The target is a MarR family transcriptional regulator from Bacteria, and the binder is an 89-residue minibinder.

Target sequence: MKNNDYEVRILSSLRRVIRSVDIYSKKLNTELGLTTPQLLCLHALAKSENMILTDLAREVNLGVSTVNGIIDRLEAKHLLTRNRSAEDRRKVSLEISFTGKEIIAKAPSLLQDKLSASLSELSDSEQLAITESLELVVKLMEAEKIDASPNLFPGDHAASDG
Starting binder sequence: SEPEELQRLFSDLIAAVEREGGRSPEGVAEFKRRFSPLVDRVEELSEDDADRVVDEVLFGAELLRNPEVKSYVVERLNRAAREARRREQ

A model of the two together, with the target as the first chain:
């Protein structure tokens, strides 16, 4: 009886988190014409000038071929440029353009940046409690292996389709 | 909408092949047969819609463990985005 109340609260909270990702992705697309993976790549490039492709792929936790395609699409939008190193032709460095920097300035804050800022205001014990609770939820849902999967970002538009 | 419907269809196919079909040649062949018509529909989208579908689907495709399937998905979808761009000018 009372544990049914907790179950409802947990499931509702998870749905709100999932919906916030969907709302963010839709807003980014309608306002700026960008995808979430594109914005993640631009943010990484804005923080670290002249990254090489393999470093960017590691930073955003995507395969190199996948990031290369995202970079192709961003380059076509003139939001970044590719530069081949004069010293090592196998190294391709990526430079965010002025237009790319303007887009980042207009973009909604990344959800993870908002969370990070809020977490830093909590005590260590509060952060630990949140961490342990979420890790337990992942285990209970048998989702530990899915954590390596970015299912929450791409294609998660079911709630926004109506 | 067509882009959202395509995202769901791609995600369903990718999840299915990761669960069951990606371990046999027959499952991989069935996946490719069902995947190809969806790629054709992406090529007919506007550049912005094709980008959205391709980027979001490839983001989810990181869970694919079979390297042949993963390479096929990445190559076909990146190409579809290029084709949509070329058609739109």

All structures and binding effects described here were computed; none was measured.

The first step took the starting design as the incumbent and introduced the mutation A81I in helix 4 of the binder. Ala81 made only slight contact with target Arg73, a helical residue. In silico, the variant underperformed the incumbent by a wide margin, and the starting design was kept. The model no longer placed Ile81 reliably against the target. The likely reason is size: Ile is much bulkier than Ala, and the space beside Arg73 may not have admitted it.

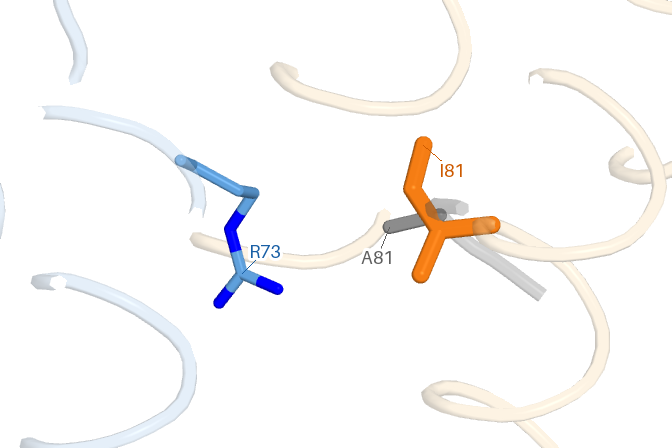
Close-up of A81I near target Arg73, with the old side chain in gray, the new one in orange and the target residue in blue. The close-ups each come from a single predicted structure, whose polar contacts are dashed; the text follows the consensus of the predictions, so the two can differ.

The next step tested E56N, in helix 3. Glu56 had grazed target Pro154 and Gly155, near the target's C-terminal end, without forming a firm contact. The mutant was predicted to bind more tightly than the incumbent and replaced it, so E56N was carried forward. Asn56 touched the target just as lightly, now at Pro37 and Asp156. Such weak contacts explain little, but losing a negative charge close to the acidic Asp156 may have helped.

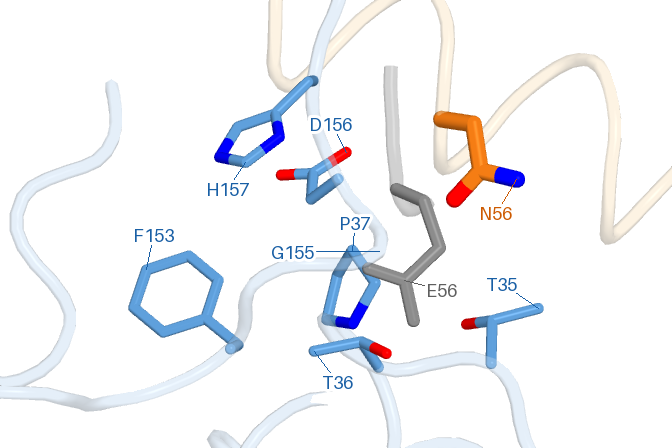
Close-up of E56N, with target residues including Pro37, Gly155 and Asp156 drawn.

Two neighboring mutations in helix 3 were then made together on the new incumbent: V54L + D55K. Val54 had only brushed target Arg73. Asp55 was far more engaged, with hydrogen bonds to target Thr35 and Gln38, packing against Thr35 and Pro37, and a salt bridge with Arg73. The double mutant was predicted to bind much more weakly, and the incumbent stood. The binder adopted a different pose, in which Leu54 packed on target Phe98 and Lys55 on Phe98 and Glu102. Replacing an acid with a base opposite Arg73 probably disfavored the original pose, although the pair does not show how much each mutation contributed.

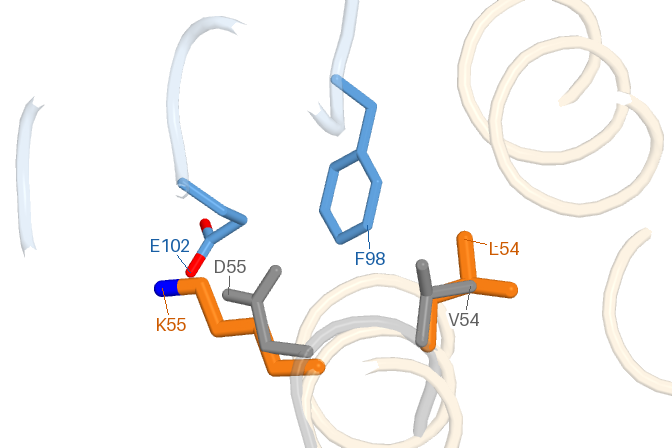
Close-up of V54L + D55K, with the old binder laid onto the new pose and target Phe98 and Glu102 drawn.

In helix 4, N78H was tried next. The side chain of Asn78 hydrogen-bonded to target Arg73 and to the backbone of target Ser65. This mutation underperformed in silico, by a clear but not extreme margin, and Asn78 was retained. On paper the interface looked richer: His78 kept both hydrogen bonds, added one to the backbone of Thr66, and packed on Thr66 and Gly69, while binder Asp51 gained a salt bridge with Arg73. The contacts therefore do not explain the result; one possibility is that the larger His ring fitted less comfortably than the compact Asn.

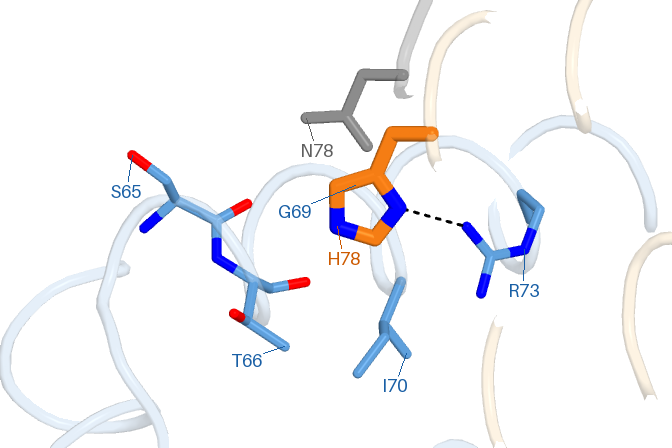
Close-up of N78H, with target Ser65, Thr66, Gly69, Ile70 and Arg73 drawn.

The mutation L58F came next, in the middle of helix 3, where Leu58 packed on target Thr66. The variant was predicted to bind far more weakly than the incumbent, which was left unchanged. Phe58 still packed on Thr66, but its surroundings shifted. Binder Asp51 exchanged its packing on Arg73 for a salt bridge with that residue and gained a hydrogen bond to Gln38. Asp55 lost its hydrogen bond to Gln38, and Asn78 gave up its bond to the backbone of Ser65 while packing on Gly69. The bulkier aromatic ring may have disturbed these neighbors.

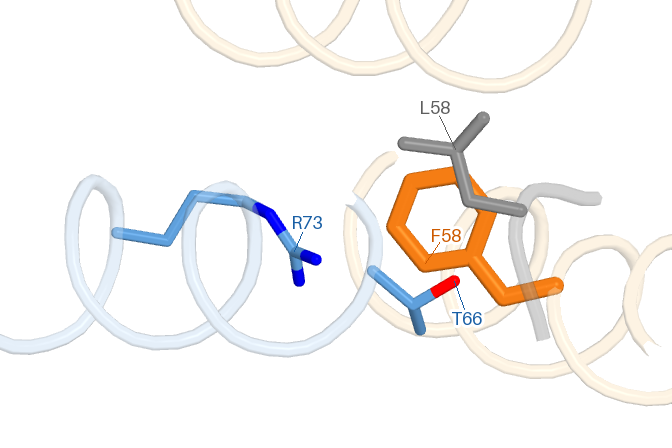
Close-up of L58F, with target Thr66 and Arg73 drawn.

The following step combined R52F + L58A, both in helix 3. In the incumbent, Arg52 only skimmed target Thr35, whereas Leu58 packed on Thr66. Together the two mutations outperformed the incumbent in silico, and both were carried forward. Phe52 still made only marginal contact, with target Asn29 and Thr35, and Ala58 touched Thr66 lightly. Elsewhere, binder Asp51 gained a hydrogen bond to target Gln38. That bond may have contributed, but the contacts do not say which mutation was responsible for the improvement.

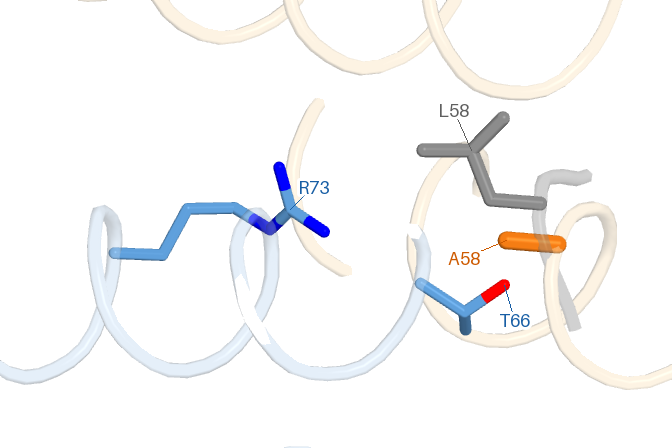
Close-up of L58A, with target Thr66 and Arg73 drawn.

Attention returned to Asp55 with D55N, a change that removes the negative charge while keeping nearly the same size. In the incumbent, Asp55 hydrogen-bonded to target Thr35 and Gln38, packed on Thr35 and Pro37, and formed a salt bridge with Arg73. The prediction was of much weaker binding, and Asp55 stayed. No reliable placement was found for Asn55. Since Asn is neutral, it could not have maintained the salt bridge with Arg73, which is the likeliest explanation.

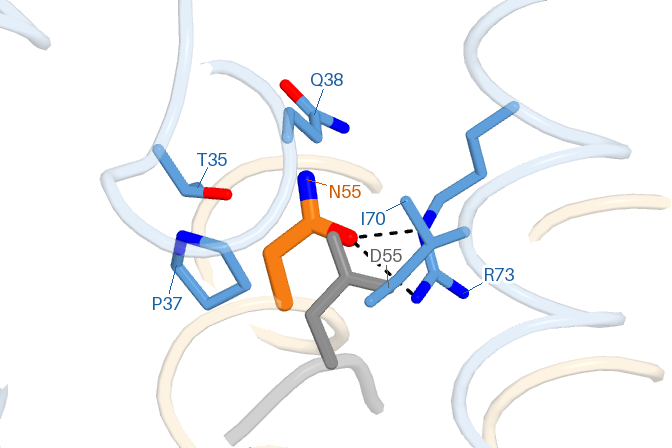
Close-up of D55N, with target Thr35, Pro37, Gln38, Ile70 and Arg73 drawn.

D55E was the next mutation, this time preserving the charge but lengthening the side chain. The residue being replaced had the same hydrogen bonds, packing and salt bridge as in the previous step. The Glu variant underperformed the incumbent in silico by a large margin and was not adopted. The position of Glu55 against the target was again uncertain in the model. Negative charge alone was evidently insufficient in the prediction, and the extra length of Glu probably did not suit a site that Asp filled closely.

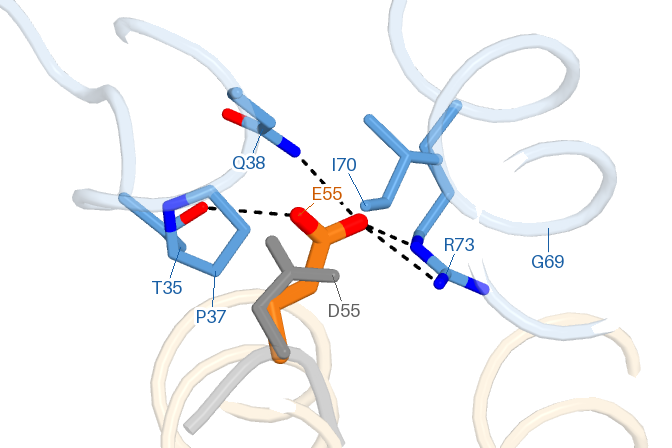
Close-up of D55E, with target Thr35, Pro37, Gln38, Gly69, Ile70 and Arg73 drawn.

The mutation Q7E then probed helix 1, where Gln7 had no lasting contact with the target. Predicted binding was essentially unchanged, and the incumbent was kept. Glu7 had no lasting contact either, so adding a negative charge here probably had little to act on.

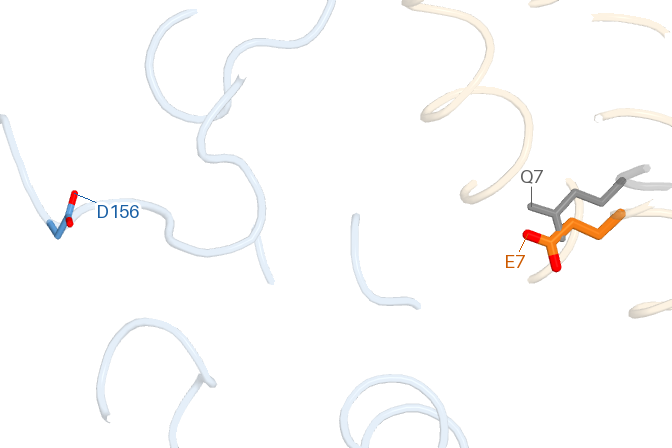
Close-up of Q7E, with target Asp156 drawn.

F59V followed, in helix 3. Phe59 packed on target Leu62, a loop residue. This variant was predicted to bind more tightly than the incumbent, and F59V was carried forward. Val59 packed on both Pro37 and Leu62 of the target. A smaller side chain that remained nonpolar seems to have suited this greasy patch better than the large aromatic ring.

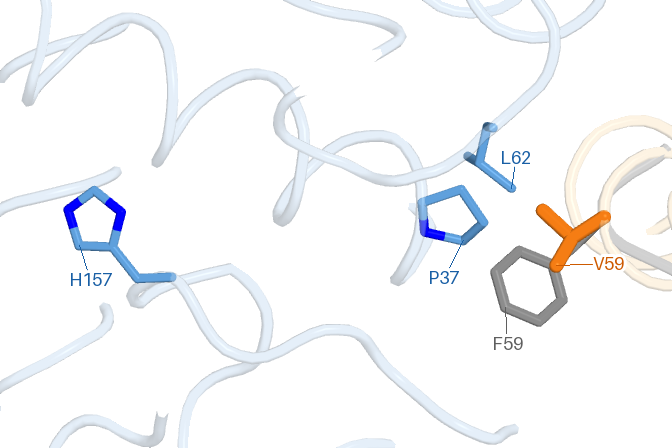
Close-up of F59V, with target Pro37, Leu62 and His157 drawn.

The next mutation was V74F, in helix 4, where Val74 packed on target Ser65. In silico, the variant performed about as well as the incumbent, giving no reason to replace it. Phe74 packed on Ser65 and also on Thr66, and Ala58 of the binder gained packing on Thr66 and a hydrogen bond to it through its own backbone. Meanwhile, Val59 lost its packing on Pro37, and Glu62 exchanged its packing on Leu62 and its hydrogen bond to the backbone of Gly63 for packing on Gly63. The larger ring's added contacts were probably offset by these losses.

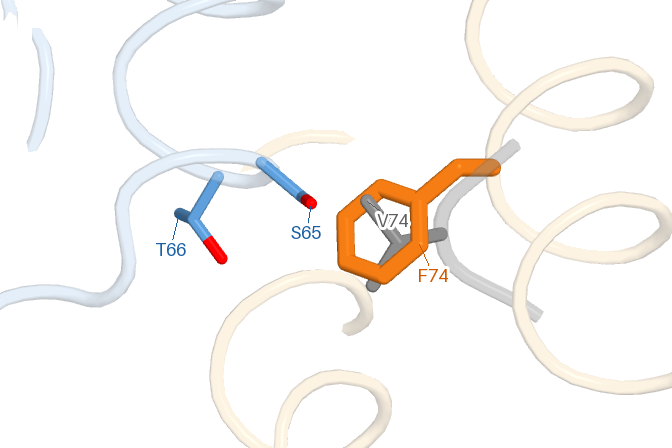
Close-up of V74F, with target Ser65 and Thr66 drawn.

D48M was introduced near the start of the helix 3 contact surface. Asp48 formed a salt bridge with target Lys77. Predicted binding held level, and the incumbent remained in place. Met48 no longer paired with Lys77 but packed on target Gly33 and Leu34. Binder Asp51 also forms a salt bridge with Lys77 in the incumbent, which may be why the one from Asp48 could be spared.

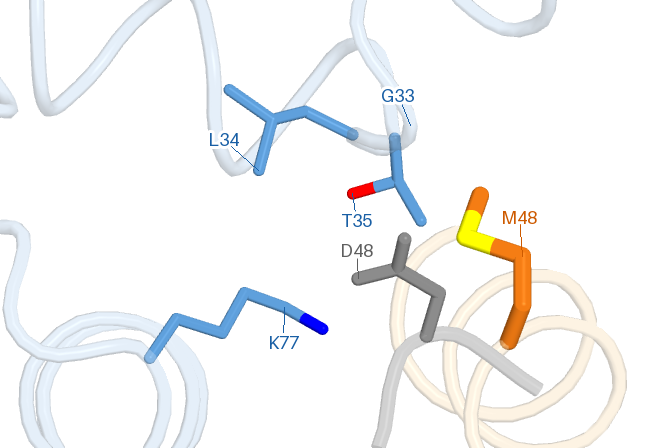
Close-up of D48M, with target Gly33, Leu34, Thr35 and Lys77 drawn.

The same position was then stripped of its side chain by D48G, again replacing the Asp that paired with target Lys77. The outcome was a near tie in silico, so Asp48 was retained. Gly48 made no lasting contact with the target. With neither charge nor side chain present, this result fits the view that the Asp48 salt bridge added little to predicted binding.

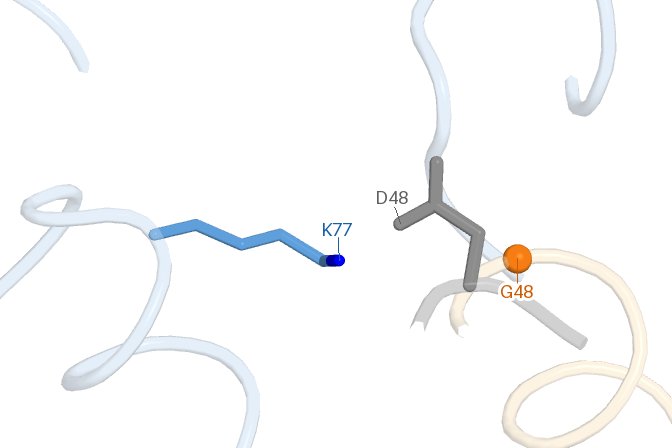
Close-up of D48G, with target Lys77 drawn.

D55P was the next mutation in helix 3. Asp55 still held its hydrogen bonds to target Thr35 and Gln38, its packing on Thr35 and Pro37, and its salt bridge with Arg73. The Pro variant was predicted to bind far more weakly, and the incumbent survived. Pro55 had no dependable position in the model. Pro cannot supply the lost charge and tends to disrupt helices, so either effect, or both, could account for the drop.

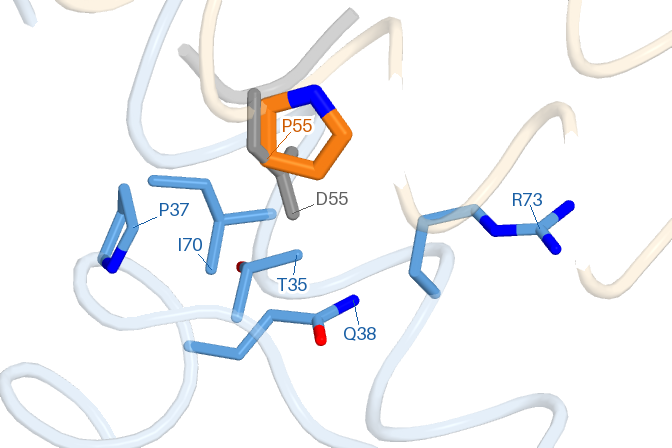
Close-up of D55P, with target Thr35, Pro37, Gln38, Ile70 and Arg73 drawn.

The next step paired L13F, in helix 1, with A58D, in helix 3. Leu13 had no lasting target contact, and Ala58 only grazed Thr66. The double mutant underperformed by a wide margin in silico, and neither mutation was kept. Phe13 remained out of contact, while Asp58 formed a new salt bridge with target Arg73. That gain does not explain the loss, and because the mutations came together, neither can be singled out.

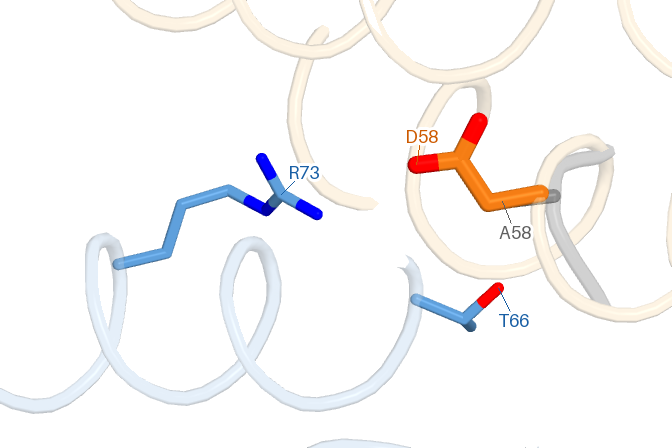
Close-up of A58D, with target Thr66 and Arg73 drawn.

The best design was therefore the incumbent carrying E56N + R52F + L58A + F59V, which outperformed the starting design in silico by a large margin.

Final binder sequence: SEPEELQRLFSDLIAAVEREGGRSPEGVAEFKRRFSPLVDRVEELSEDDADFVVDNVAVGAELLRNPEVKSYVVERLNRAAREARRREQ

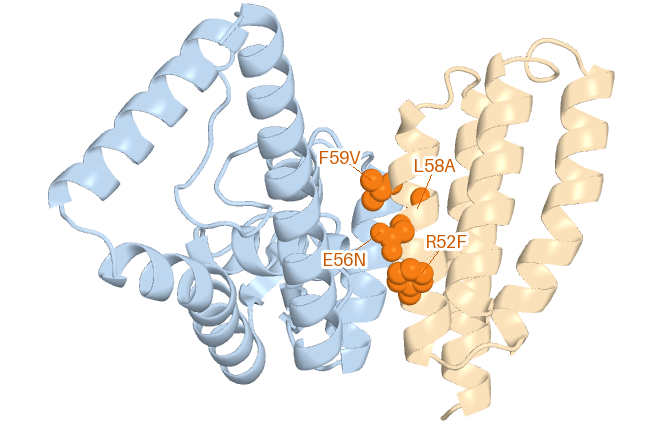
The whole final complex, with the target in pale blue, the binder in pale orange and the side chains that differ from the start shown as orange spheres.

The predictions favor a binder whose helix 3 presents a precise acidic residue to the target. Asp55 is the clearest requirement: it reaches Thr35, Pro37, Gln38 and Arg73, and Asn, Glu and Pro each brought a large predicted loss, as did Lys alongside V54L. Both the charge and the short side chain appear to matter. Asp48 is more permissive, since Met and Gly performed about equally well, perhaps because Asp51 also pairs with Lys77.

Around Pro37 and Leu62, a compact nonpolar residue such as Val59 is favored over Phe. At position 58, facing Thr66, Phe was strongly disfavored; Ala belonged to a successful pair and Asp to a poor one, so a small, uncharged residue is a reasonable but unproven choice. In helix 4, the predictions favor small Ala81 over Ile beside Arg73, and Asn78 over His, while position 74 accepts Val or Phe. At position 56, neutral Asn is preferred to Glu.

Glu62, which contacts Leu62, Gly63 and Thr66, and Arg85, which packs on Ala76, also belong to the final interface but were never varied, so their importance remains open. The main things to avoid are altering Asp55, adding bulk at positions 58 and 81, and assuming that more contacts mean tighter predicted binding.